Interviewer: The target is a bacterial Schlafen AlbA-2 domain-containing protein.

Its sequence is: MVSIVTLDDIAKLRESSEVECKLAQGRDGKGQLPDDIWESYSAFANTEGGDILLGLKELEDESYQLAGIENTEKVIDELWQGLNNKTVTNANLIPKNWIKVVTIAGKNIIHILVPKAAPSQKPIYIKSDPLKGTYVRLGSADMQQDAITVSRLLAEQGQIIDAGLV

The starting minibinder is: QEEEEEQQEALFRQFGSLDEYIEYAENRLSLIQELIDNADDEEEREEPKEPYERLKSRFDRFLARHQ

The two are predicted to dock like this:
Amino acid sequence: MVSIVTLDDIAKLRESSEVECKLAQGRDGKGQLPDDIWESYSAFANTEGGDILLGLKELEDESYQLAGIENTEKVIDELWQGLNNKTVTNANLIPKNWIKVVTIAGKNIIHILVPKAAPSQKPIYIKSDPLKGTYVRLGSADMQQDAITVSRLLAEQGQIIDAGLV
Amino acid sequence: QEEEEEQQEALFRQFGSLDEYIEYAENRLSLIQELIDNADDEEEREEPKEPYERLKSRFDRFLARHQ
């Protein structure tokens, strides 16, 4: 979990295995949920969880500029509808109060905390497609998984799988 | 295996009934079967079969224990 409170926090911010930042202004600049948020949701849920920050513009040096979101309520409504729509993703792991508006220098951003899925909940997939809609987080990238990995996740019955235990 | 069966029983206890767990397990078997049925090539078709059989075997033993 990252703490974003000031412009200085944004100036130091970089994407990582636990943080993803996205612009969410839409064509009219008022706010729109970015289409690729679902890959990041799946990836974080299937790995170690993470933070998604909406309203930040990526610069050429991979730093971030505060862009803000004019209509945060619209974007949050779009997110919440998608989280609870089985054609978008197979399960909503996010409590409503883990989606927060943060005001910095007179502009609003949205901070989303994505929990790690329990083994019995995995895979978290998108587009009603476990084979092509299952992602994991590798570094700052959301990586689509293959059929053997997805089928092994589906066959899991609560077994804990980590680097030191098999 | 004993540890896998213990983990399976712990998971089952999180469900409100035997029928709810059975529905959960059958759905996951069905999803793996869909991966096999909808595969675009031989590798995608063959690779999920072992995980399917592993889950199916564990599920069948679970049903025998709870009949």

Designer: All structures and binding effects here are predictions, not measurements.

Interviewer: What do the binder mutations Q7S, Y21H and P51T do in the first step?

Designer: Together they are predicted to be severely damaging. P51 originally rests against target I148, S151 and R152, while Q7 grazes target I160 and Y21 has no consistent partner. The variant cannot be placed reliably, and no single mutation can be blamed.

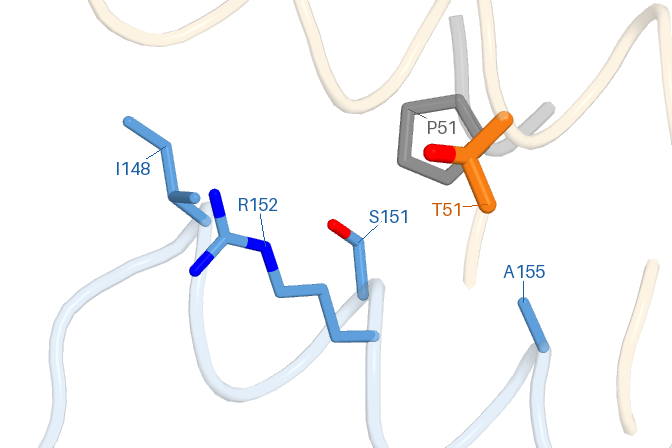
P51T near target I148, S151 and R152, with the old side chain gray, the new one orange and target residues blue. These views use one predicted model apiece and draw its polar contacts as dashes; the text counts only contacts that most of the models share.

Interviewer: Back on the starting design, what about E44V?

Designer: It is predicted to be neutral and is not kept. Glutamate lies against target A147, which the shorter valine hardly reaches, suggesting that this contact contributes little.

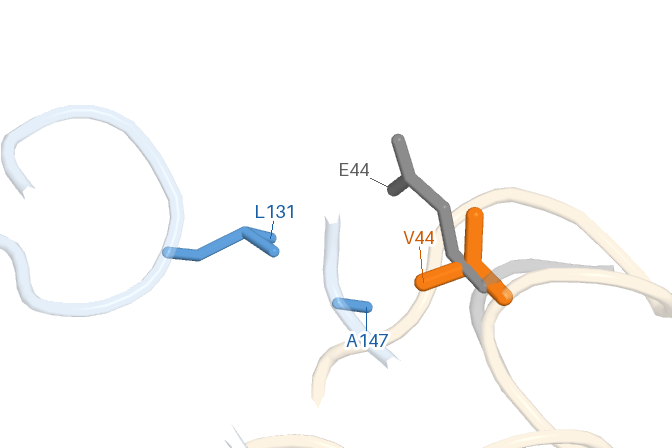
E44V near target L131 and A147.

Interviewer: And L55T with R58N?

Designer: That pair is computed to be highly unfavorable. In the binder's third helix, L55 covers target A155 and R58 hydrogen-bonds to its backbone. Smaller polar side chains may supply neither the cover nor the reach, and no dependable binding arrangement emerges.

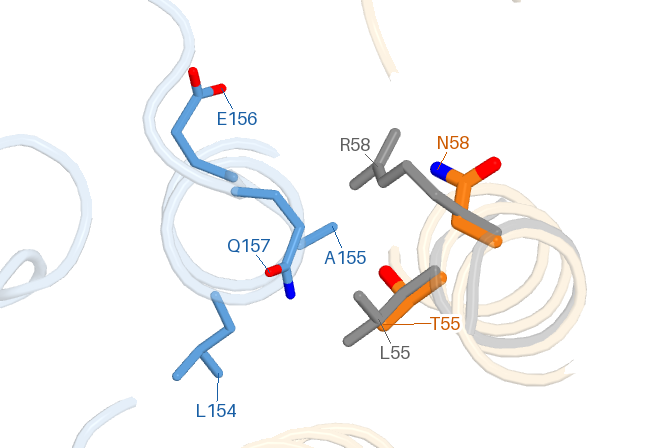
L55T and R58N overlaid on the earlier pose, near target A155 and E156.

Interviewer: How do L11S and E47V fare?

Designer: The combination is predicted to be strongly deleterious. Binder L11 normally meets target S120, and binder E47 meets target I148. Shortening both could loosen separate parts of the interface, though the variant's placement is too uncertain to tell.

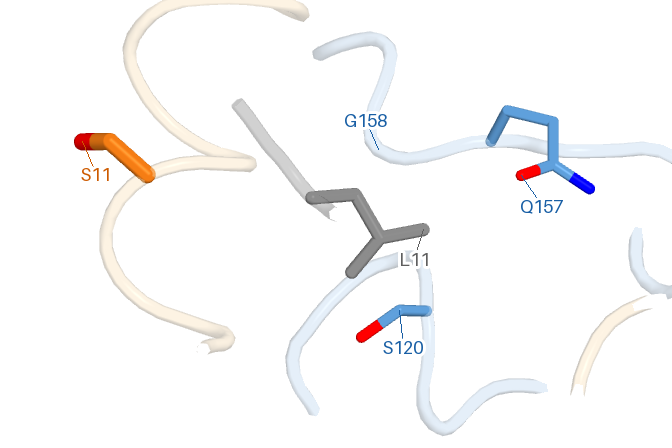
L11S overlaid on the earlier pose, near target S120 and Q157.

Interviewer: What about L35H, E44Y and R58I?

Designer: This step is predicted to be very damaging, leaving no trustworthy pose. L35, in the second helix, nestles against target L131, V150 and S151, a largely nonpolar patch that may suit histidine poorly. However, the binder residues contacting target A147 and A155 change too.

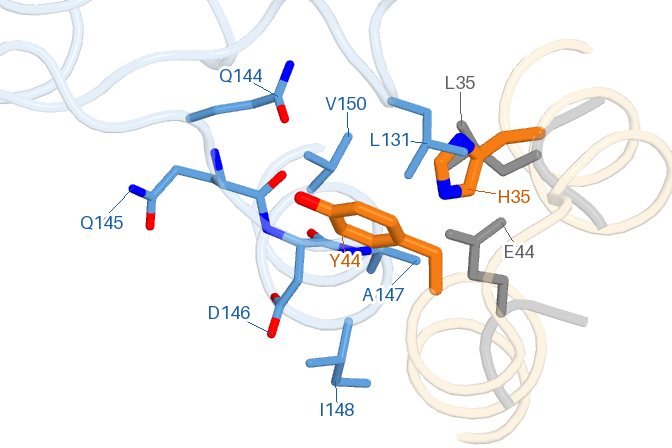
L35H and E44Y overlaid on the earlier pose, near target L131, A147 and V150.

Interviewer: What happens with L11Q, R28I and R54Y?

Designer: They are computed to be strongly unfavorable, with no reliable docking. Binder R28 hydrogen-bonds to the target backbone at S120, K122, L153 and L154, which an isoleucine side chain cannot do. That is a plausible cause, although L11Q also alters a contact with target S120. R54 has no steady partner beforehand.

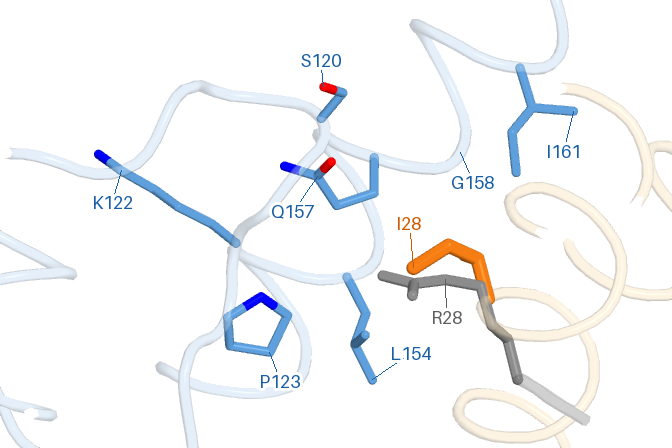
R28I near target S120, K122 and L154.

Interviewer: And D40N with R58A?

Designer: The pair is predicted to be deleterious. Binder loop position 40 loses a faint touch with target K132, and alanine at 58 gives up the bond to target A155, only brushing Q157. Binder Y24 also loses its bond to target S120, and binder E44 its contact with A147. The start remains the best design so far.

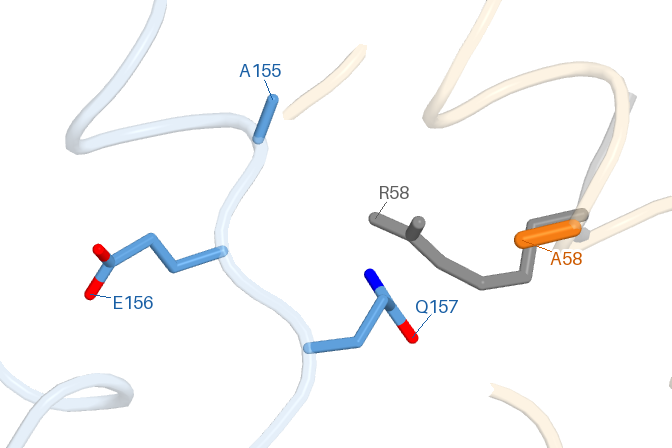
R58A near target A155, E156 and Q157.

Interviewer: What does R54Y do alone?

Designer: It is predicted to be advantageous and gives the new best design so far. Where arginine finds no lasting contact, tyrosine lies against target Q157. Its broad ring may add enough packing to outweigh the loss of binder E44's contact with target A147 and binder R58's bond to target A155. The earlier triple's result therefore probably reflects L11Q, R28I or both.

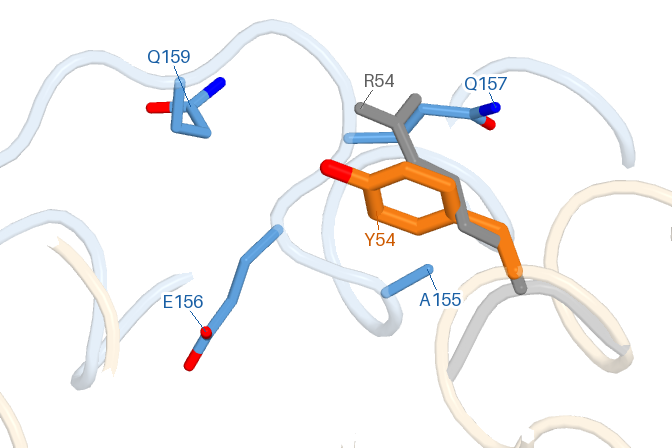
R54Y near target A155, E156 and Q157.

Interviewer: Building on that, what about R28L and Y54S?

Designer: This is predicted to be severely deleterious, and the binder has no settled placement. Leucine cannot reproduce R28's hydrogen bonds to the target backbone, and serine lacks the ring that meets target Q157. Either loss could contribute.

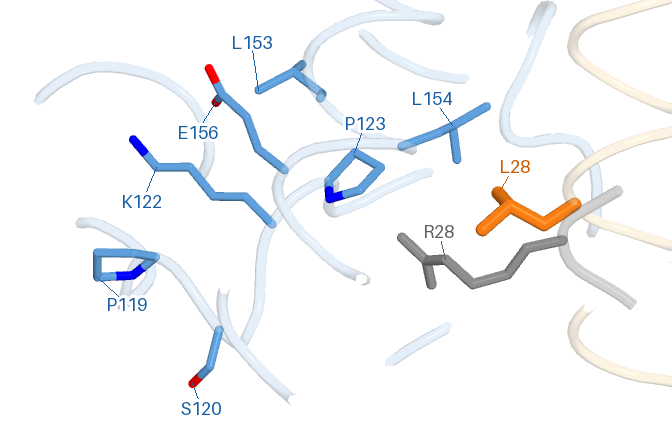
R28L near target S120, K122, L153 and L154.

Interviewer: How about L11G, Y24R and D40G?

Designer: That set is computed to be very unfavorable. Binder L11 and Y24 both lean on target S120, and Y24 also contacts and hydrogen-bonds to target E156, while D40 has no stable partner. Glycine at 11 removes a side chain and may weaken the first helix, but there is no credible pose to inspect.

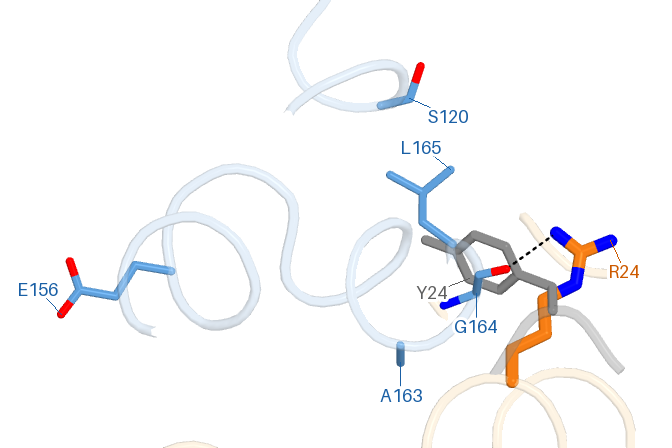
Y24R near target S120 and E156.

Interviewer: And R28E by itself?

Designer: It is predicted to be highly damaging. This mutation alone abolishes a reliable pose. Arginine donates hydrogen bonds to backbone carbonyl oxygens, whereas negatively charged glutamate cannot, so R28's network with target S120, K122, L153 and L154 appears to be an anchor.

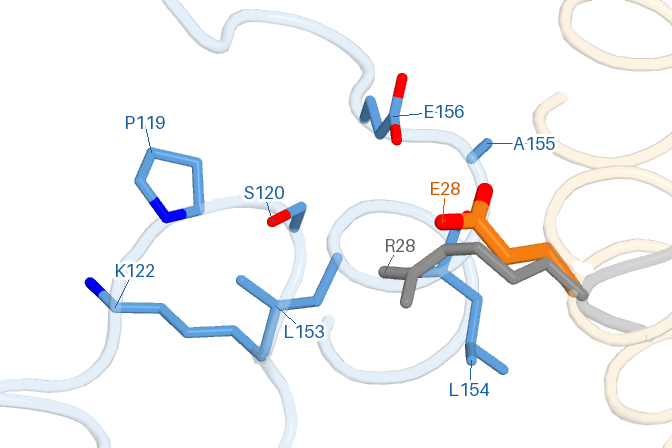
R28E overlaid on the earlier pose, near target S120, K122, L153 and L154.

Interviewer: What does R58E do?

Designer: This reversal is computed to be unfavorable. In the best design so far, R58 forms a salt bridge with target E156. Glutamate makes no persistent contact, consistent with losing that attraction and perhaps introducing repulsion.

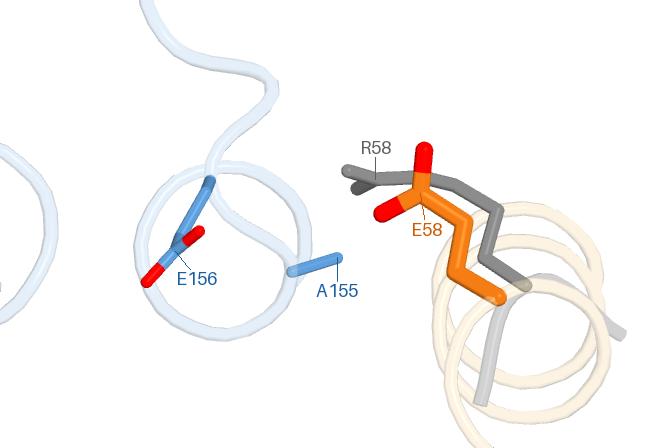
R58E near target A155 and E156.

Interviewer: What comes of E23A, N38K and P48I?

Designer: Together they are predicted to be beneficial, and all are carried forward. Position 23 still has no regular target contact, and K38 just brushes target L131. P48 rests on target S151, whereas I48 lightly touches A147, I148 and S151. These contacts do not explain the gain. Removing proline may steady the third helix, but that mutation is not isolated.

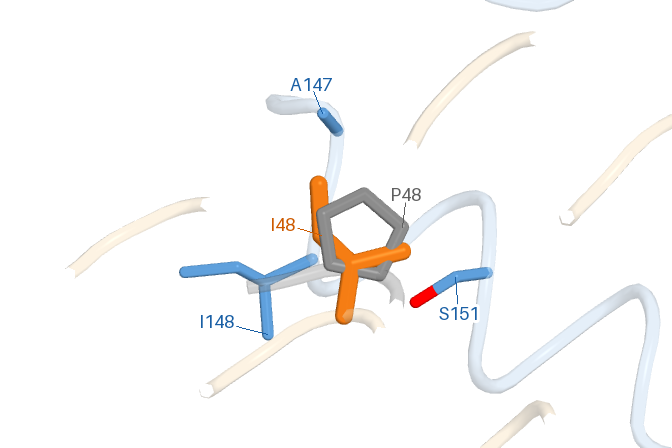
P48I near target A147, I148 and S151.

Interviewer: And E44F with Y54V?

Designer: The pair is predicted to be strongly damaging. F44 settles against target A147 and I148, binder L31 gains target P130, and binder R58 regains its bond to target A155. Yet V54 scarcely reaches target Q157, and binder E50 loses its hydrogen bond there. Those losses may dominate, or phenylalanine may fit poorly. Added contacts do not guarantee a better design.

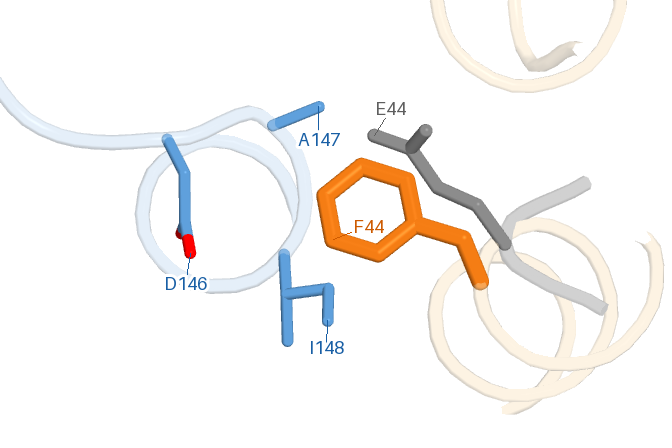
E44F near target D146, A147 and I148.

Interviewer: How do L11Y and R58Y compare with the best design so far?

Designer: They are computed to be unfavorable. Y11 keeps the contact with target S120, while Y58 trades the salt bridge with target E156 for packing against Q157. Binder L55 also gains Q157, but binder E50 and Y54 lose it, and Y24 loses its bond to target E156. The new ring at 58 may displace more useful interactions, though L11Y could contribute.

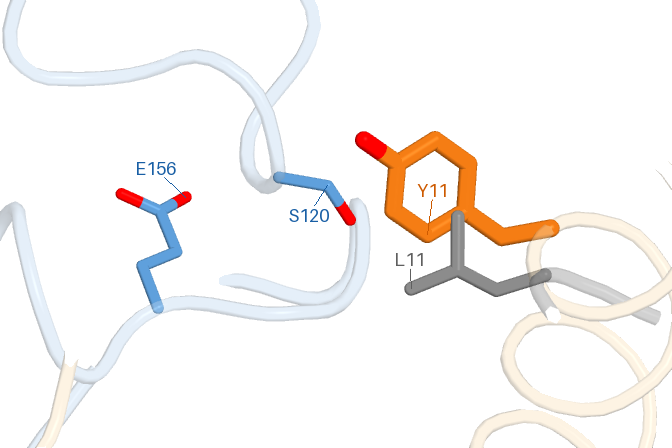
L11Y near target S120 and E156.

Interviewer: What about D40S and P51N?

Designer: This step is predicted to be advantageous, and both mutations are kept. Position 40 remains without a steady partner. N51 preserves proline's packing against target S151 and R152 and adds a hydrogen bond to S151. That bond and a more regular helix could explain the gain, although D40S may share the credit. Elsewhere, binder L11 and Y24 gain target Q157, and E44 gains target I148. Binder E50 and Y54 lose Q157, and Y24 loses its bond to target E156.

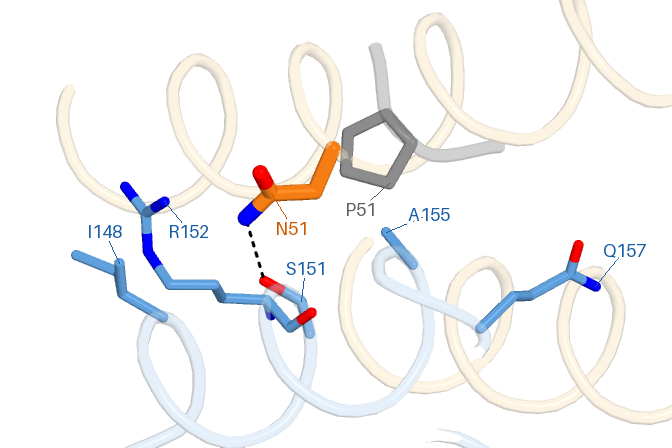
P51N near target I148, S151 and R152.

Interviewer: Which design is best overall?

Designer: The one carrying E23A, N38K, D40S, P48I, P51N and R54Y. It is computed to be far more favorable than the start, with a confidently predicted interface.

Its sequence is: QEEEEEQQEALFRQFGSLDEYIAYAENRLSLIQELIDKASDEEEREEIKENYEYLKSRFDRFLARHQ

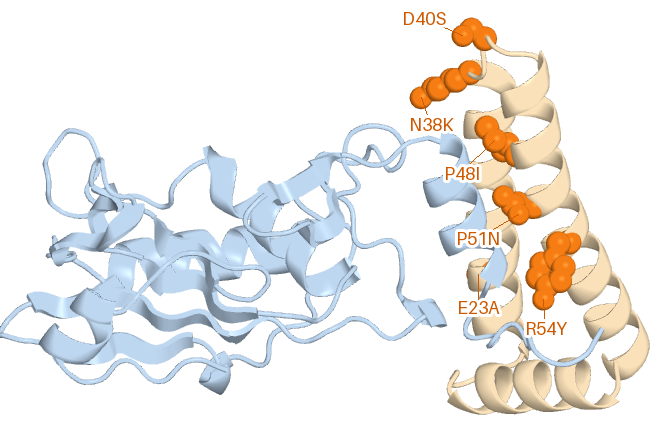
The final complex, with the target pale blue, the binder pale orange and side chains that differ from the start as orange spheres.

Interviewer: What does this target want from a binder?

Designer: The predictions most clearly favor arginine at binder position 28, donating hydrogen bonds to the target backbone. Beside it, nonpolar L31, I32 and L35 cover the target surface around L131, V150, L154 and A155, although 31 and 32 are never varied. Binder L11 and aromatic Y24 meet target S120 and Q157, and Y21 hydrogen-bonds to Q157.

Along the third helix, they favor isoleucine at 48 and asparagine at 51 around target S151, with tyrosine at 54 and leucine at 55 against target A155. Binder E44 and E47 lie against target I148. Of the retained mutations, only R54Y shows its predicted benefit alone.

The predictions argue against replacing R28 or making 58 acidic. Arginine is the safer choice at 58, even without a steady contact in the final model. More tentatively, since the evidence comes from combined mutations, they disfavor small or polar replacements at 11, 35 and 55, losing the ring at 54, and prolines at 48 and 51.